The starting design is a nanobody modelled against the strands of a small target, the molybdopterin synthase sulfur carrier subunit from Bacteroidota.

Target sequence: MAIEIVAFGKISEVTGTGLQAEGPDTTEALQQWLHNRYPALQQMRYCIAVNQQIVNSHIPLPDGAQVALLPPFSGG

Starting nanobody: QVQLVESGGGLVQPGRSLRLSCAASGYTISKKILAWYRQAPGKQRELVASIFSNGWTVYADSVKGRFTISRDNGKNTVYLQMNSLKPEDTAVYYCNVNLNTYWGQGTQVTVSS

Modelled complex:
């Protein structure tokens, strides 16, 4: 299943509203997928939250993972 | 035919509250990601709040603690409770269902003395 992604703040100006990604199976792979598709993100700081948790390390992404891209220091 | 009907917008004084509703017809919102976006004049549309199918809610920093997104699957409706409204919250608010699949027409919220 595709990973559902929403983006906040200036991140959405690069990615647009709402994204789906197929293929990434870790947060590292997702970050690479995003940077390949939206190169401007390489110049930006942002946090990744997966299934209710902000992620500070590389973790597995299950099928159908629910992801939010947040401005830095947006933790909860 | 899918329709999203937003309501609850209006002109209010700072510090007051509004509750926005978005009623869906022709499409079942259960198990779907839902969101509210807003667009102020001269600005790009920004994500305000989202609620995922598992109940996880996420918010823009500018509204955390003041706004609450919720859903009522029985009424096929998504809500945005907006408390402690500020002039910077002035915008057209749009509901969004299933990422970019369906959008409402927008409801105006104006916060002014």
């Amino acid at each position: 299943m595709a990973i559902e992604i929403v983006a906040f703040g200036k991140i959405s100006e690069v990615t647009g509203t709402g994204l789906q990604a197929e293929g990434p199976d870790t947060t590292e792979a997702l970050q690479q997928w995003l940077h390949n598709r939206y190169p401007a993100l390489q110049q930006m700081r942002y946090c990744i939250a997966v299934n209710q948790q902000i992620v500070n390390s590389h973790i597995p992404l299950p099928d159908g993972a629910q992801v939010a891209l947040l401005p830095p220091f947006s933790g909860g | 035919q899918v329709q999203l009907v937003e309501s609850g917008g209006g002109l209010v004084q700072p510090g007051r509250s509004l509750r926005l509703s978005c009623a869906a017809s022709g499409y079942t919102i259960s198990k779907k990601i839902l969101a509210w976006y807003r667009q102020a004049p001269g600005k790009q549309r920004e994500l305000v709040a989202s609620i995922f199918s598992n109940g996880w809610t996420v918010y823009a920093d500018s509204v955390k603690g003041r706004f609450t997104i919720s859903r009522d699957n029985g009424k096929n409706t998504v809500y945005l409770q907006m408390n402690s409204l500020k002039p910077e919250d002035t915008a057209v608010y749009y509901c969004n269902v299933n990422l970019n699949t369906y959008w409402g027409q927008g409801t105006q919220v104006t916060v002014s003395s």

Residues are numbered sequentially along each chain, not by an antibody scheme. In the binder's CDR2, F52 rests on target V6 and Q66, S53 and N54 hydrogen-bond to Q66, and W56 spreads across target residues including A49, Q52 and A68. Binder L47, V58 and A60 gather around target F8. In CDR3, L99 lies against target E4, G18 and Q20, while N100 hydrogen-bonds to T17 and G18.

Every structure here is a model, and computation alone decides whether a change helps binding, hurts it or leaves it alone. Each round makes replacements in the binder and is compared with the running best, initially the starting design.

What does F52Q/L99W/N100E do? Predicted affinity is lower, and the starting design stays. The variant has no reliable pose, so any explanation is an inference from the old contacts. Glutamine removes the ring on target V6, tryptophan demands more room beside G18, and glutamate cannot donate side-chain hydrogen bonds to the target backbone as asparagine can.

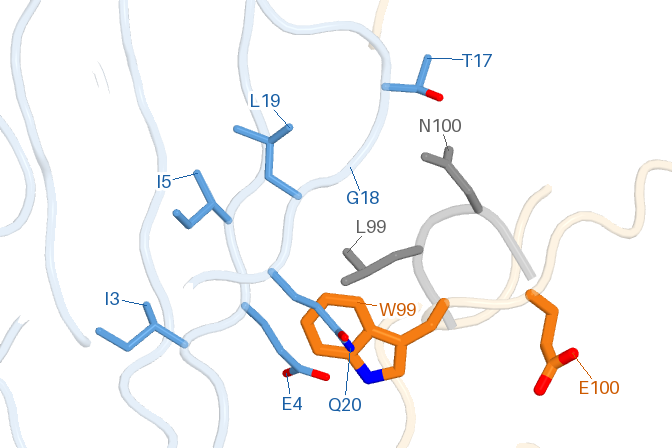
L99W and N100E near target E4, T17, G18 and Q20, overlaid on the earlier pose, with old side chains gray, new ones orange and target residues blue. Throughout, dashed lines are the polar contacts of just the one model drawn; a bond that most other predictions lack is treated as absent in the text.

How does F52Y/S53M/W56Y fare? It is computed to be strongly unfavorable and is dropped. The model cannot place it with confidence. Methionine gives up the serine hydroxyl that bonds to target Q66, and the tyrosines bring hydroxyls toward the nonpolar V6 and A68, any of which might unsettle CDR2.

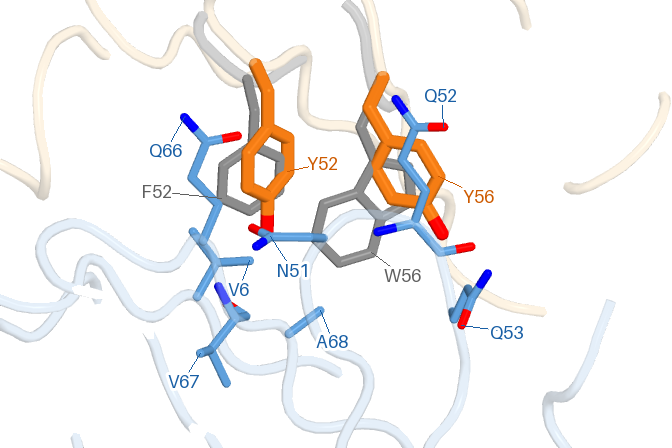
W56Y and F52Y overlaid on the earlier pose, near target V6, Q52, Q66 and A68.

What about I33Y/L99W/N100M? Predicted affinity is lower, so nothing is kept. No dependable pose emerges. Binder I33, in CDR1, only grazes target E4 and V6, but large rings there and at 99 could crowd that strand. Methionine also lacks the amide N100 uses to bond with the target.

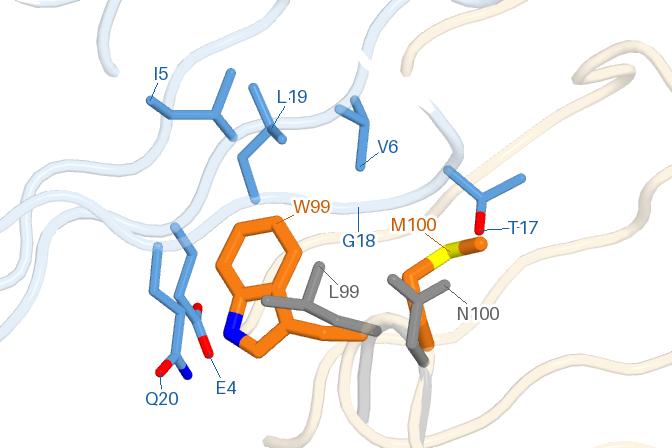
L99W and N100M overlaid on the earlier pose, beside target E4, T17, G18 and Q20.

What follows from S53E/V58A/N100V? The combination is computed to be unfavorable and is discarded, with its placement uncertain. Alanine offers target F8 less surface than valine, while the other replacements disturb hydrogen-bonding side chains facing Q66 and T17. Their separate costs cannot be told apart.

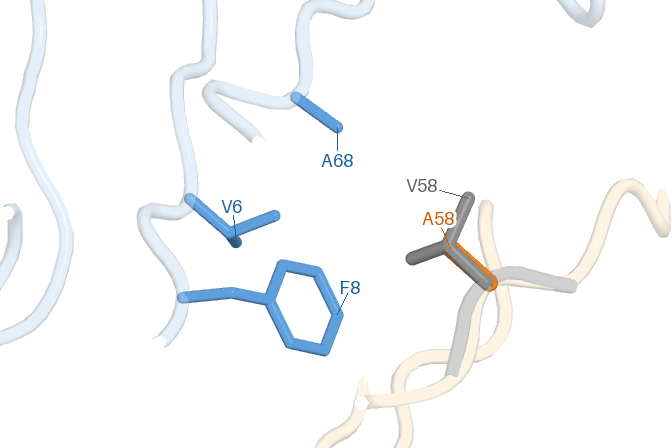
V58A overlaid on the earlier pose, with target V6, F8 and A68.

What happens with K32R/N98A/L99V? Predicted affinity is much higher, and this becomes the running best. Where K32 had no steady contact, R32 forms a salt bridge with target E4. A98 makes a backbone hydrogen bond to target Q20, and V99 makes them to E4 and Q20 while packing along G18 and L19. Binder K31 and I33 gain backbone bonds to target Q66 and E4, respectively, though N54 loses its bond to Q66.

Smaller CDR3 side chains plausibly let the two backbones approach, and valine suits an extended strand. No one replacement can claim the gain, however.

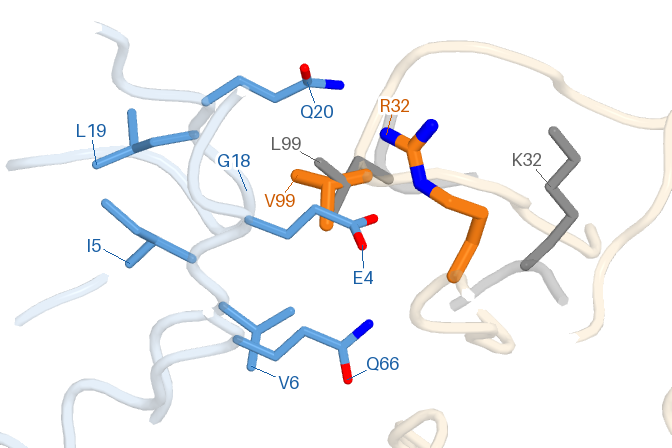
L99V and K32R with target E4, G18, L19, Q20 and Q66.

From this new base, how does I33T/W56R/V58Y do? It is computed to be highly unfavorable and is not kept. With no trustworthy pose, the old contacts are the only guide. Threonine adds polarity where I33 now packs on target V6, arginine replaces a broad ring over A49 and A68 with a flexible charged chain, and tyrosine adds bulk at F8.

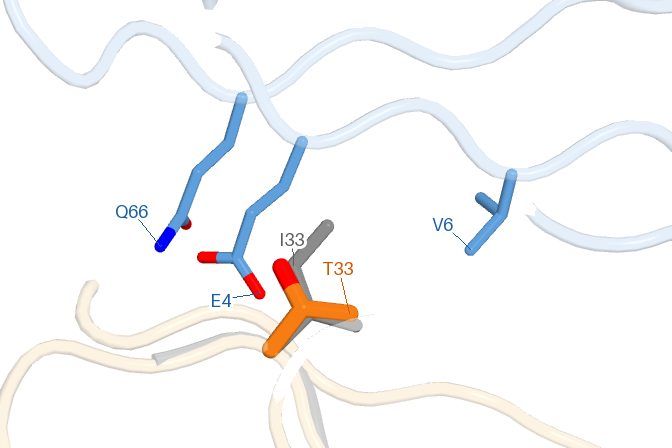
I33T overlaid on the earlier pose, facing target E4, V6 and Q66.

What is the effect of K31Q/S53R/Y59T? Predicted affinity is higher, and all three are carried forward. R53 gives up serine's side-chain bond to target Q66 but keeps the backbone bond, packs along Q66 and reaches the backbone of G64. Q31 preserves its backbone bond to Q66, and T59, like the tyrosine, only brushes F8. Binder V99 loses its backbone bond to target E4. Arginine's reach is a plausible source of the gain, but is not tested alone.

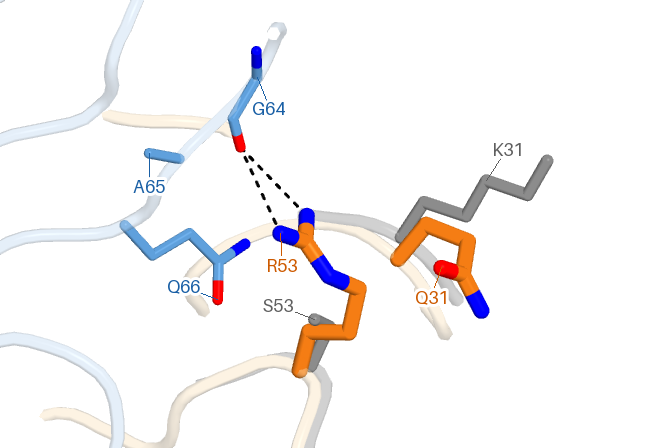
S53R and K31Q beside target G64, A65 and Q66.

Where does R32K/F52Y/N100H lead? To much lower predicted affinity, leaving the running best unchanged. The pose is unresolved. Lysine keeps the charge but may not reproduce arginine's pairing with target E4. Tyrosine adds a hydroxyl to a ring seated on V6, Q66, V67 and A68, and histidine may miss asparagine's bond to the G18 backbone.

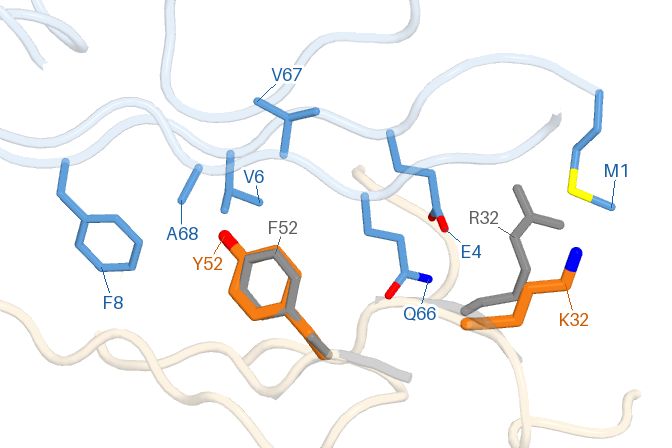
F52Y and R32K overlaid on the earlier pose, near target E4, V6, Q66 and A68.

How does N54L/W56F/N100H compare? It is computed to be markedly unfavorable and is set aside. L54 gains packing and a backbone bond with target Q52, which N54 hardly touched. But F56 keeps A49 and Q52 while losing tryptophan's contact with A68 and L70, and H100 trades the bond to the G18 backbone for one to T17. The new contacts apparently do not repay the lost ones.

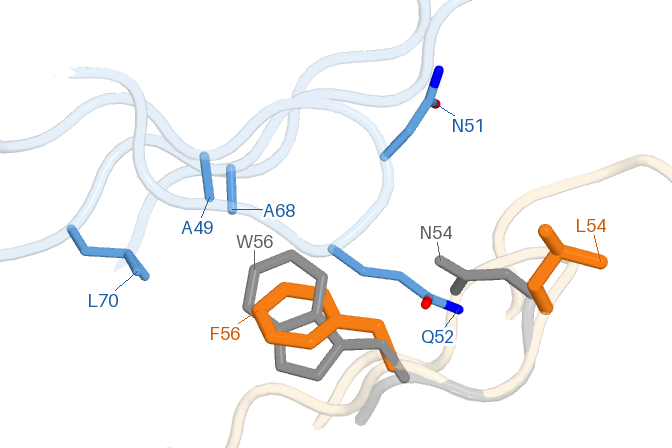
W56F and N54L with target A49, Q52, A68 and L70.

What comes of R32K/R53S/A98D? Predicted affinity is far lower, and the variant is dropped. K32 loses the salt bridge to target E4, and S53 bonds to Q66 but no longer reaches G64. D98 loses the backbone bond to Q20 and puts a negative charge near E4, while binder I33 loses its backbone bond to that same glutamate. Trading attraction for repulsion around E4 is a likely contributor.

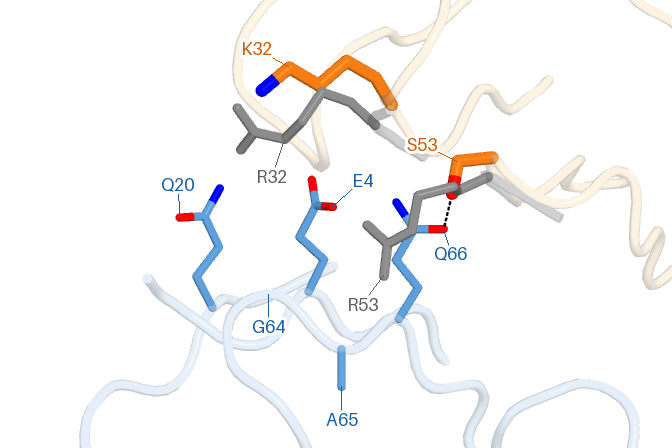
R53S and R32K with target E4, G64 and Q66.

What does L34A/N54S bring? The pair is computed to be favorable and joins the running best. Binder position 34 has no steady target contact before or after, and S54 gives up a faint touch on target N51 and Q52. Binder V99 regains its backbone bond to target E4. The replaced residues' contacts do not explain the gain, which may be indirect.

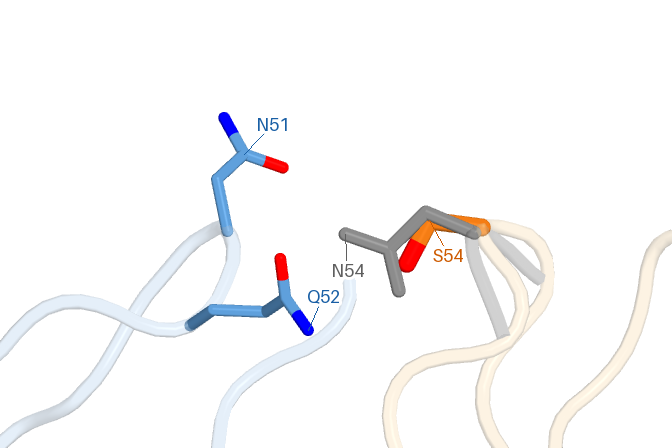
N54S near target N51 and Q52.

And S50E/R53F? Predicted affinity is much lower, so neither is kept. The model finds no convincing placement. Binder S50 sits at the edge of target V6 and F8, nonpolar company for a glutamate, and phenylalanine cannot make arginine's side-chain bond to the G64 backbone.

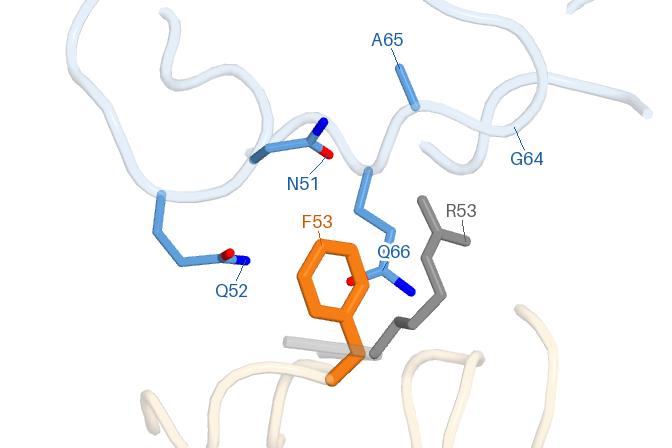
R53F near target G64, A65 and Q66.

How does V58Y/T59P/A98I turn out? It is computed to be unfavorable, and the running best stands. Y58 keeps target F8 and adds L70, while P59 still only skims F8. I98 packs on target E4, I5 and V6 but loses alanine's backbone bond to Q20. The larger side chain may displace CDR3 from its backbone pairing, although proline could also strain CDR2.

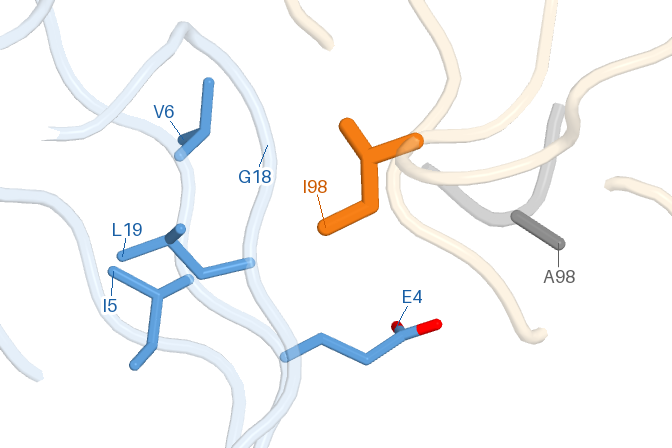
A98I with target E4, I5 and V6, the old binder laid onto the new pose.

What results from R32Y/F52Y/V58L? Predicted affinity is far lower, and the set is discarded. Y32 touches target E4 but cannot form a salt bridge. Y52 retains Q66 while losing V6, V67 and A68, and binder W56 also loses A68. L58 keeps F8 and adds L70, and the binder's contacts around target T17 rearrange. Losing both the charge pair and the central packing probably outweighs the additions.

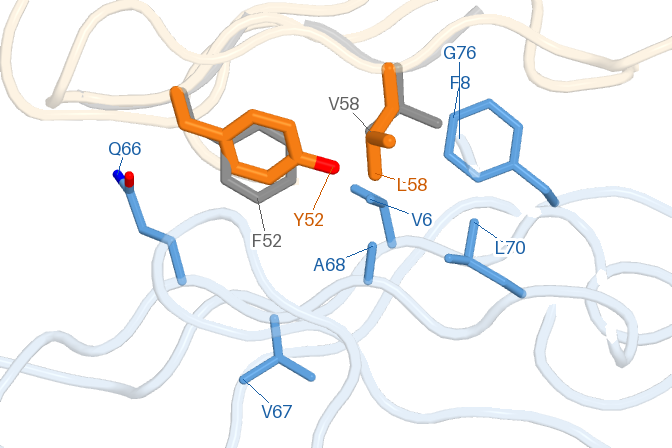
F52Y and V58L with target V6, F8, Q66, A68 and L70.

What about S50Q/W56N? The pair is computed to be strongly unfavorable and is not adopted. No firm pose is available. Asparagine is probably too small to cover target A49, Q52 and A68 as tryptophan does, and glutamine brings a longer polar chain toward V6 and F8.

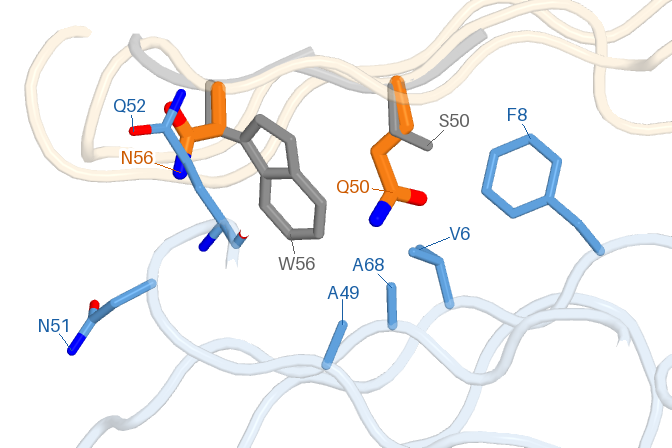
W56N and S50Q overlaid on the earlier pose, near target V6, F8, A49, Q52 and A68.

How does I33D/N100S fare? Predicted affinity is much lower, so the running best remains. The binding arrangement is uncertain, but aspartate would remove nonpolar packing on target V6 and place a like charge beside E4. Serine may be too short for asparagine's bond to the G18 backbone.

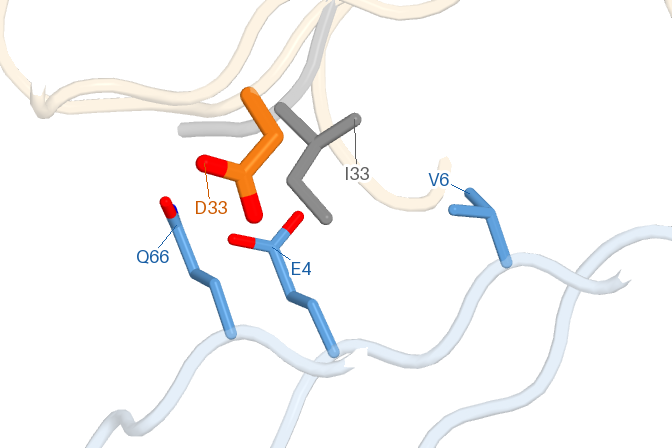
I33D overlaid on the earlier pose, facing target E4, V6 and Q66.

What does R53Y/W56Y/V99Y do? It is computed to be highly unfavorable and is dropped, without a reliable pose. The tyrosines replace the arginine that reaches target G64, the tryptophan that covers A68, and the compact valine whose backbone pairs with E4 and Q20. Crowding at 99 would fit the earlier tryptophan variants too.

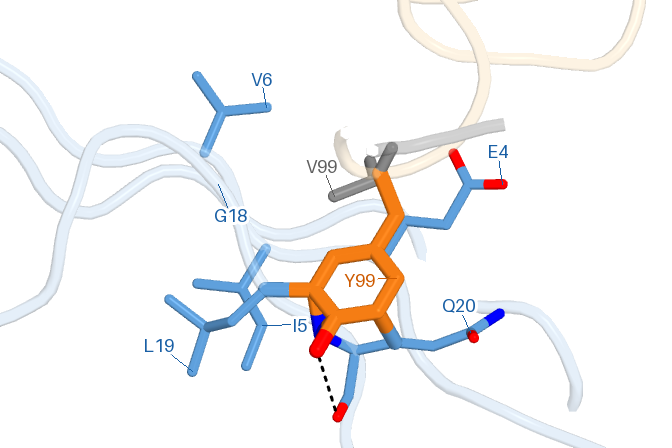
V99Y beside target E4, G18, L19 and Q20.

The best design overall carries K31Q/K32R/L34A/S53R/N54S/Y59T/N98A/L99V. Its predicted affinity is much higher than the starting design's, and its interface is modelled with confidence.

Final nanobody: QVQLVESGGGLVQPGRSLRLSCAASGYTISQRIAAWYRQAPGKQRELVASIFRSGWTVTADSVKGRFTISRDNGKNTVYLQMNSLKPEDTAVYYCNVAVNTYWGQGTQVTVSS

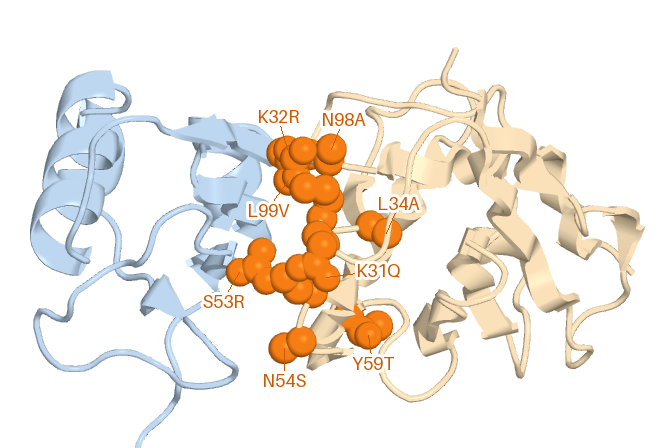
The whole final complex, with the target pale blue, the binder pale orange and side chains that differ from the start as orange spheres.

Because replacements always come in groups, the preferences at individual positions remain inferences. The predictions favor a binder whose backbone hydrogen-bonds to the target's strands: positions 31 and 53 to Q66, 33 and 99 to E4, and 98 and 99 to Q20. Compact side chains, alanine at 98 and valine at 99, appear to allow that approach. Arginine is favored at 32 to pair with target E4 and at 53 to reach the G64 backbone, and asparagine at 100 to bond with the G18 backbone.

For packing, the predictions favor binder I33 and F52 over target V6, W56 across A49, Q52 and A68, and V58 with framework L47 and A60 around F8. They count against acidic residues near target E4, large rings at binder 99, longer polar side chains at 50, and substitutes for R32, F52 or W56, even close chemical relatives.